Editing an antibody against the helices of GrpE

The target was GrpE from an unclassified Acidobacteriota bacterium, a nucleotide exchange factor that helps the chaperone DnaK release ADP. The sequence used here may cover just one domain.

Target sequence: MDLDEAYKKLAERQREVEEKLRELAALADEVATAQHQFRRVEMDKFEELNQALEAALEDYARARRRFGEALQGE

The binder was an antibody Fv, with heavy and light chains each numbered sequentially rather than by an antibody scheme.

Starting design: VH: EVQLQQSGAELVKPGASVKLSCKASGYTSTESFIHWVKQRPGRGLEWIGRILPEVIFIKYNLKFKSKATLTVDKPSSTAYMQLSSLTSEDSAVYYCARGPAFGPPSLEYWGQGTTLTVSS VL: QAVVTQESALTTSPGETVTLTCRSSTGAVNTDYDANWVQEKPRHLFTGLIGGTSNRVPGVPARFSGSLIGNKAALTITGAQTEDEAIYFCALVLSGVYVFGGGTKLTVL

The site lay on helices and offered a hydrophobic patch around target L21, L24, L53 and L57, the acidic E54 beside it, and the basic R64 and R65 further along, near E69. Every structure and binding outcome here came from computation, and none was measured.

In the starting model, heavy V55, F57 and F102 covered the hydrophobic patch, while heavy R50 and K59 formed salt bridges with target E54. Light D34 paired with target R64 and R65, and light T31 hydrogen bonded to target R65 and E69. A script chose the edits, and each variant was built on and compared with the best design so far, called the template.

The first variant combined heavy F57L/K59R/F102V with light D32G. It was predicted to be a poorer binder than the template. Heavy F57 had rested on target N50, L53, E54 and L57, and heavy F102 on target V17, L21 and L57. Shrinking both rings may have uncovered hydrophobic surface, but the variant had no reliable pose in which to check this.

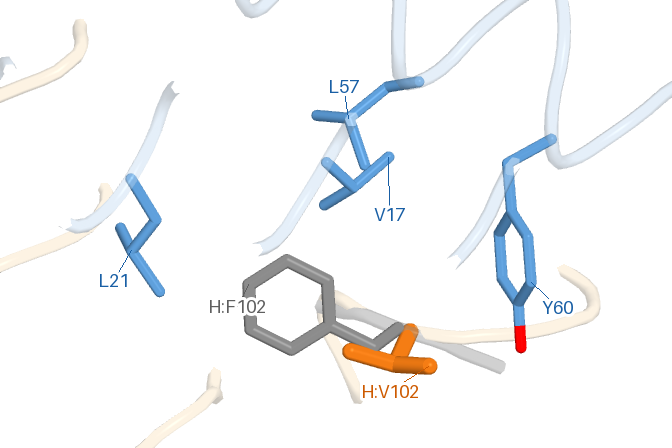
Heavy F102V is laid onto the template's pose, with the old side chain in gray, the new one in orange and target V17, L21, L57 and Y60 in blue. Throughout, dashed lines are the polar contacts of just the one model drawn; the discussion ignores those that don't recur across predictions.

After heavy R50K/I58V/P104L and light D34V, predicted binding deteriorated. The antibody could not be placed with confidence. Valine cannot form the salt bridges that light D34 had made with target R64 and R65, and lysine at heavy 50 might reach target E54 less well. Either could have contributed.

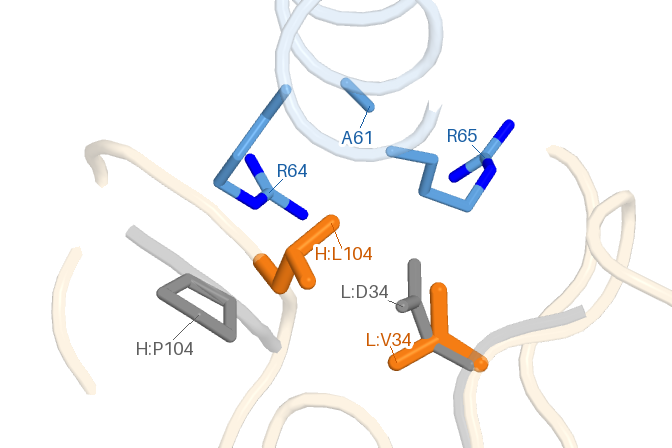
Heavy P104L and light D34V are overlaid on the template's pose beside target A61, R64 and R65.

For heavy I56N/P104H, the computed call was about unchanged. Histidine kept the proline's packing against target R64 and added a hydrogen bond to it, while heavy 56 only grazed target N50 before and after. The extra bond brought no evident gain, perhaps because polar bonds compete with water.

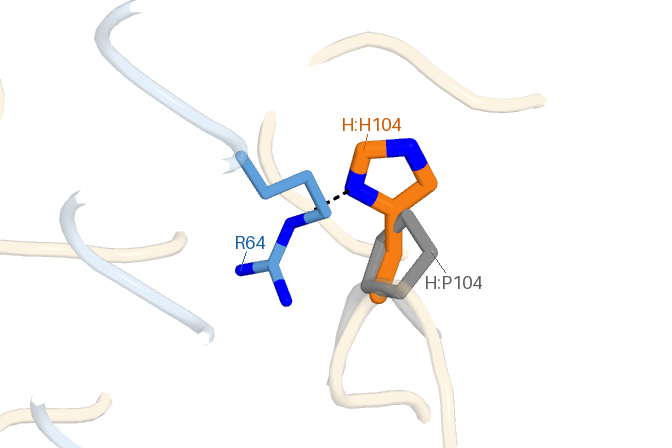
Heavy P104H is shown with target R64.

Heavy K59R with light D32N was predicted to leave an equally good binder. Arginine preserved the lysine's packing and salt bridge with target E54, and light 32 still only brushed target R65. Either positive side chain seemed to serve at heavy 59.

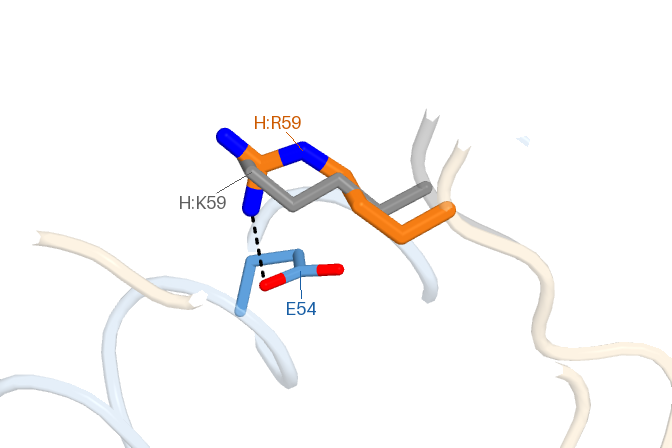
Heavy K59R is shown with target E54.

With heavy P104S/P105G and light D34T/S95G, modelled binding declined. No dependable pose emerged. Threonine removed the light-chain charge facing target R64 and R65, and replacing both prolines may have loosened the third heavy-chain loop, but these effects could not be separated.

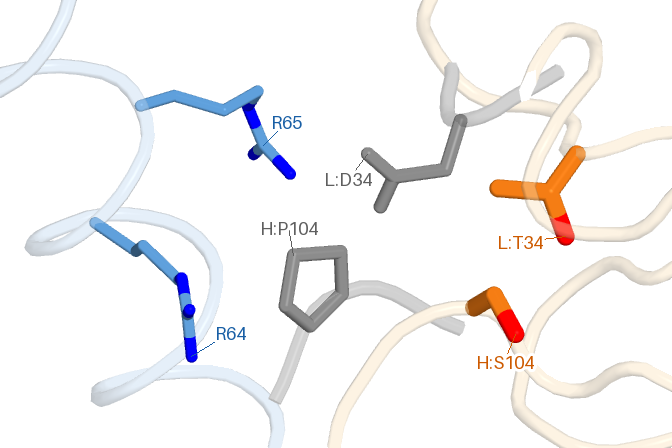
Light D34T and heavy P104S are shown with target R64 and R65.

For heavy P104I with light S95G, the computed call was an improvement. Light S95 had scarcely met target E54 and E58, whereas glycine made a backbone hydrogen bond to E58, possibly helped by its flexibility. Isoleucine packed against target R64 as proline had, although heavy G103 lost its backbone bond to that residue. Neither edit was tested alone, and both entered the template.

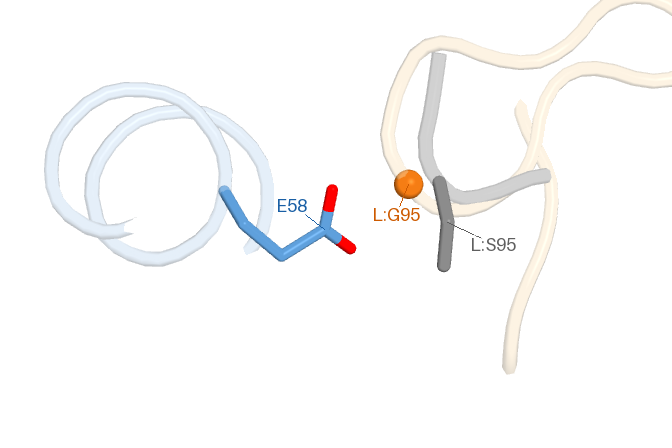
Light S95G is shown with target E58.

Light N30T was predicted to make a poorer binder than this template. Neither side chain had a steady contact with the target, but nearby light D34 lost its salt bridge to target R64, while light D32 gained one to target R65. The effect was probably indirect, through a shift in the first light-chain loop.

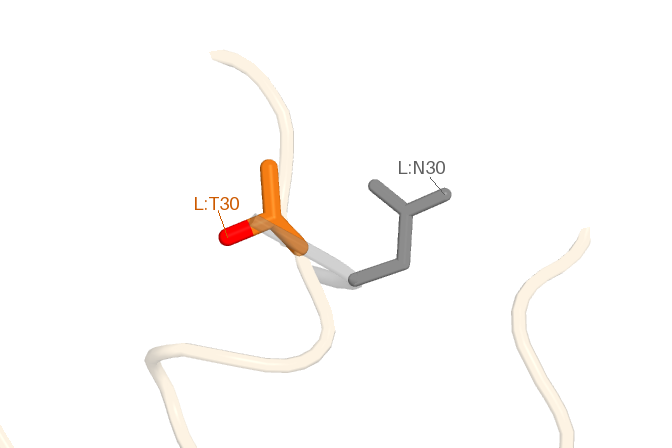
Light N30T is shown with no target residue close enough to draw.

After heavy V55S and light D34E, predicted binding deteriorated sharply. Heavy V55 had nestled against target L21, L24 and A25, a surface ill suited to a small polar serine. Glutamate kept the charge at light 34, but its extra length may have misplaced it against target R64 and R65. Without a trustworthy pose, both explanations remained inferences.

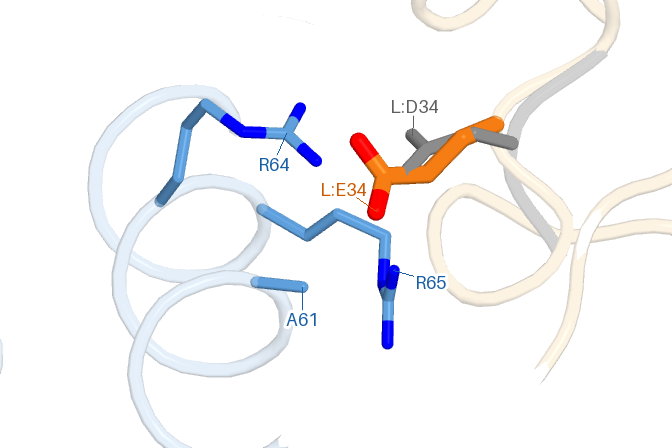
Light D34E is laid onto the template's pose beside target A61, R64 and R65.

For heavy F57W/F102I, the prediction was little change. Tryptophan gave up target N50, reached L21 and L24, and hydrogen bonded to E54. Isoleucine kept target V17 and L21 and added Q14 and Y60. Meanwhile heavy F33 gained contact with target L57, and heavy V55 lost contact with target L21. The patch apparently accepted another hydrophobic arrangement without rewarding it, and the template stayed.

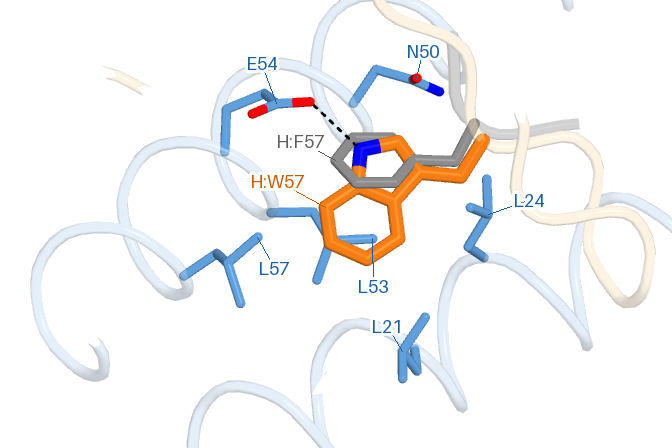
Heavy F57W is shown with target L21, L24, N50, L53, E54 and L57.

Heavy A101L was predicted to give a better binder. Alanine had only skimmed target L57, and leucine itself made just light contact with target L21, L57 and Y60. Its neighbours did more: heavy F102 now packed against target Y60, and heavy G103 made a backbone hydrogen bond to it. Light D32 also gained a salt bridge with target R66. The larger side chain may have seated the loop better, and the edit joined the template.

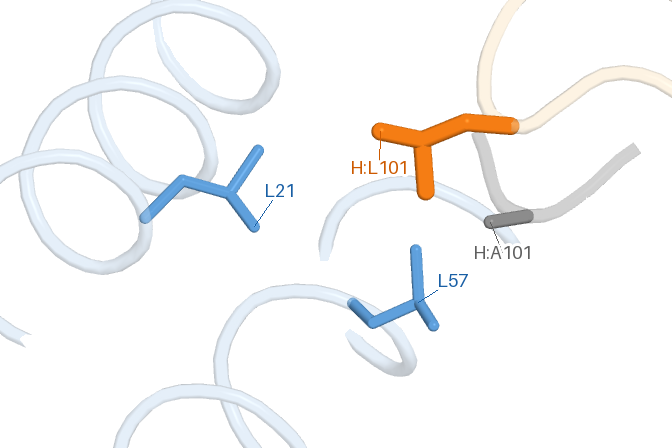
Heavy A101L is shown with target L21 and L57.

With heavy K59N/P105D, modelled binding weakened. Aspartate added a salt bridge to target R64, and heavy G103 recovered its backbone bond there. However, asparagine lost the lysine's salt bridge to target E54, heavy R50 let go of the same residue, and light D32 parted from target R66. Leaving target E54 without its positive partners plausibly outweighed the gains.

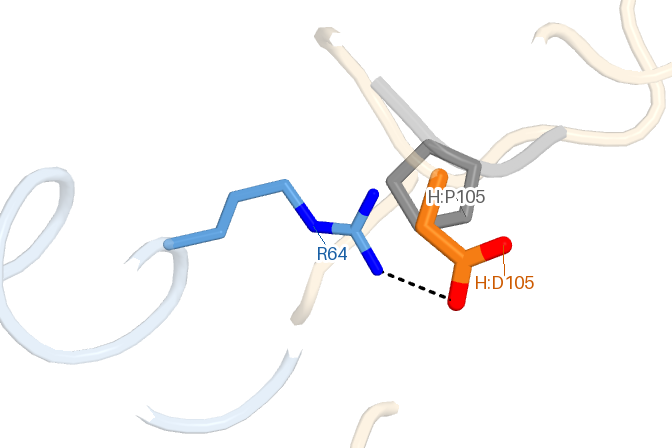
Heavy P105D is shown with target R64.

For heavy S32Y/I104P with light T31I/G95K, the computed call was stronger binding. Isoleucine at light 31 gave up the threonine's hydrogen bond to target E69, but kept the backbone bond to target R65 and packed against both. Charged side chains have carbon stems that can suit a hydrophobic partner. Heavy 32 had no steady contact, while the restored heavy P104 and the new light K95 only brushed target R64 and E58, respectively. Heavy K59 lost its packing on target E54, and light D32 its salt bridge to target R66. The contacts did not single out a cause, and all four edits were carried forward.

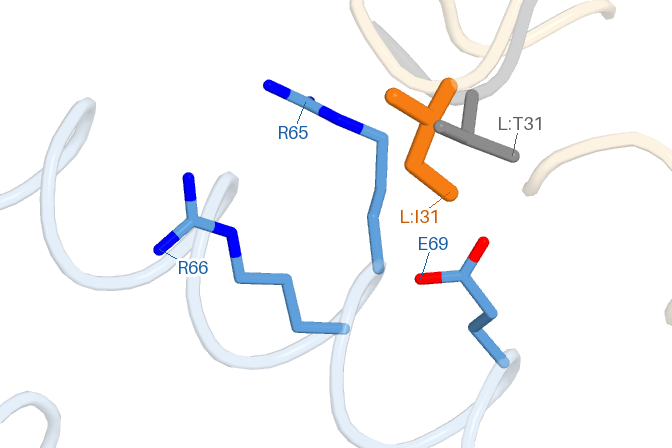
Light T31I is shown with target R65, R66 and E69.

Heavy F102L/P104V with light I31D/K95G was predicted to leave a poorer binder. Leucine retained the phenylalanine's contacts with target Q14, V17 and Y60 but missed E18. Aspartate at light 31 stopped packing against target R65 and put a negative charge near target E69. Repulsion and reduced packing were likely contributors, since the other edited positions remained marginal.

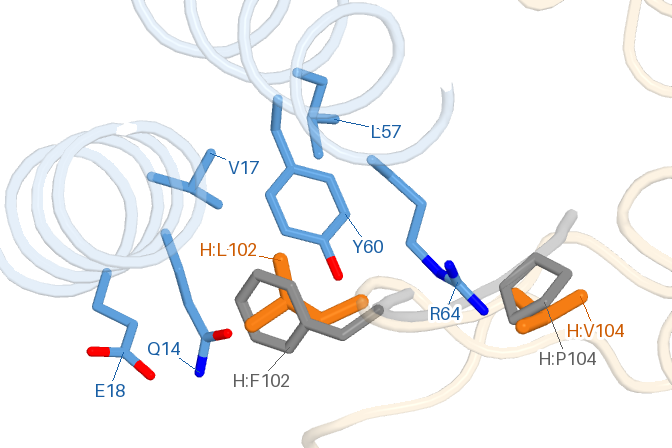
Heavy F102L/P104V is shown with target Q14, V17, E18, L57, Y60 and R64.

After heavy R50Y/L52F/F57E and light I31L, predicted binding fell steeply. The model settled on no convincing pose. Tyrosine removed a positive partner of target E54, while glutamate put a negative charge where heavy F57 had lain across that acid and target L53 and L57. Together they probably spoiled both the charge pairing and the hydrophobic cover.

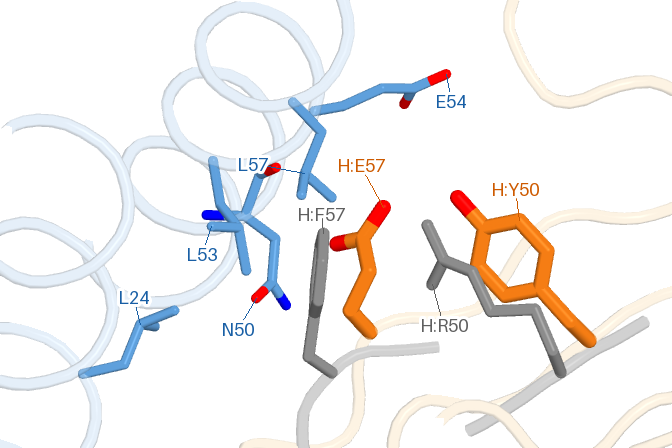
Heavy R50Y/F57E is shown with target L24, N50, L53, E54 and L57.

For heavy F102V with light I31V/D32E/Y33L, the computed call was weaker binding. Valine at heavy 102 kept target Q14 and Y60 but lost V17 and E18. Valine at light 31 retained only the backbone bond to target R65. Light 32 and 33 stayed peripheral, and light K95 gained packing on target E58. Thinner hydrophobic coverage was a plausible cause.

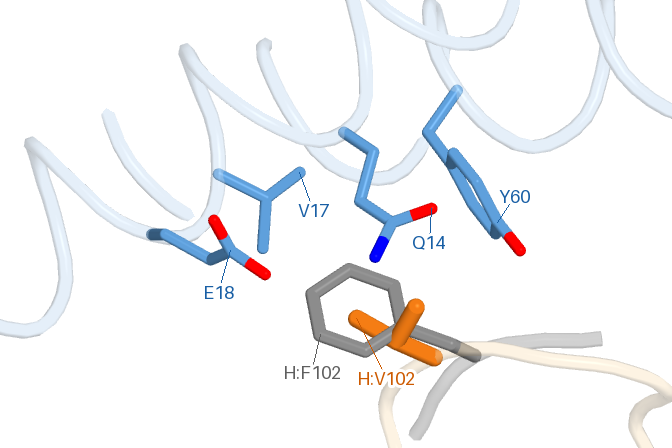
Heavy F102V is shown with target Q14, V17, E18 and Y60.

Heavy L101V with light D34S was predicted to make a poorer binder. In this template heavy L101 packed against target L57, which the shorter valine hardly reached. Serine at light 34 lost the salt bridges to target R64 and R65 and made no steady contact in their place. Either loss could have explained the result.

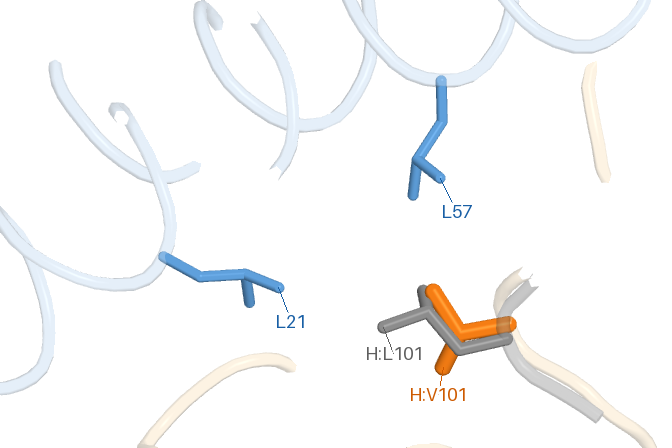
Heavy L101V is shown with target L21 and L57.

After light I31V alone, predicted binding remained comparable. Valine kept the backbone bond to target R65 and the packing on E69, losing only the packing on R65. This suggested that the earlier variant containing light I31V had suffered from its other edits, or from the combination.

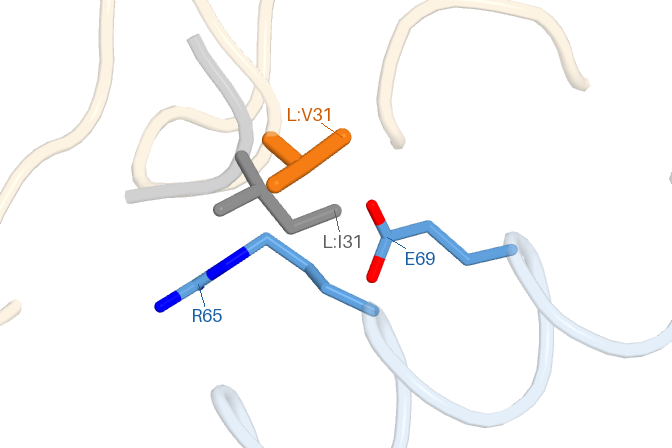
Light I31V is shown with target R65 and E69.

For light K95N/G96Y, the computed call was about unchanged. Both positions had only grazed target E58. Asparagine now packed against it and tyrosine reached target L57, but heavy K59 lost its salt bridge with target E54. The gains and the loss may have cancelled, and the edits were not kept.

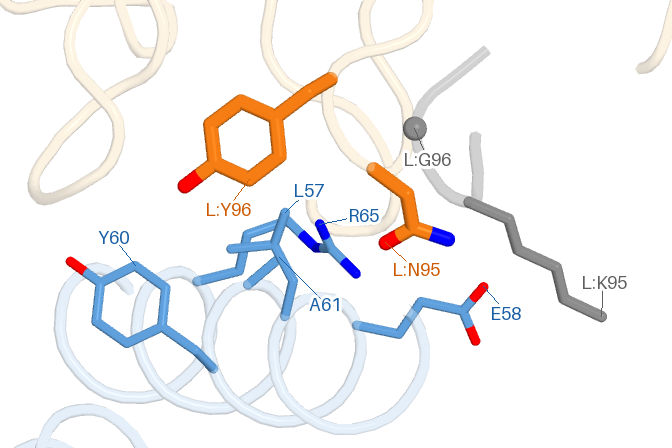
Light K95N/G96Y is shown with target L57, E58, Y60, A61 and R65.

The best design overall was the template formed by heavy S32Y/I104P and light T31I/G95K. With heavy 104 back at proline, it differed from the start by heavy S32Y/A101L and light T31I/S95K. It was predicted to bind far better than the starting design, with moderate confidence in the modelled interface.

Final design: VH: EVQLQQSGAELVKPGASVKLSCKASGYTSTEYFIHWVKQRPGRGLEWIGRILPEVIFIKYNLKFKSKATLTVDKPSSTAYMQLSSLTSEDSAVYYCARGPLFGPPSLEYWGQGTTLTVSS VL: QAVVTQESALTTSPGETVTLTCRSSTGAVNIDYDANWVQEKPRHLFTGLIGGTSNRVPGVPARFSGSLIGNKAALTITGAQTEDEAIYFCALVLKGVYVFGGGTKLTVL

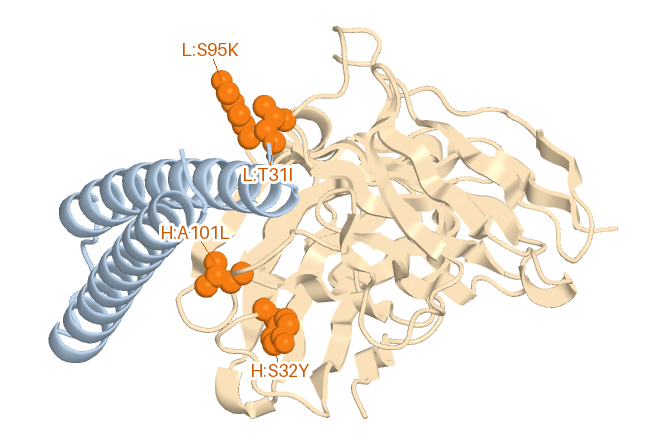
The whole final complex shows the target in pale blue and the binder in pale orange, with side chains that differ from the start as orange spheres.

For this target, the predictions favored hydrophobic cover from the heavy chain. That meant heavy V55 on target L21, L24 and A25, an aromatic at heavy 57 over target L53 and L57, and heavy F33 and L101 against target L57. Leucine at heavy 101 was the only gain traced to a single edit. Heavy 102 suited a bulky hydrophobic residue facing target Q14, V17, E18 and Y60. Phenylalanine was retained there and isoleucine was tolerated alongside heavy F57W, whereas variants carrying valine or leucine fared worse.

Around that core, the predictions favored matched charges: heavy R50 and a lysine or arginine at heavy 59 for target E54, and light D34 for target R64 and R65. Every variant that replaced light D34 lost ground, even with glutamate, though each carried other edits too. Light 31 suited isoleucine or valine, while heavy 104 and light 95 accepted several side chains. The edits to avoid, judged mostly from combinations, were polar or acidic residues on the hydrophobic patch, an acid beside target E69, removal of those charged partners, and light N30T, which appeared to disturb a salt bridge without itself touching the target.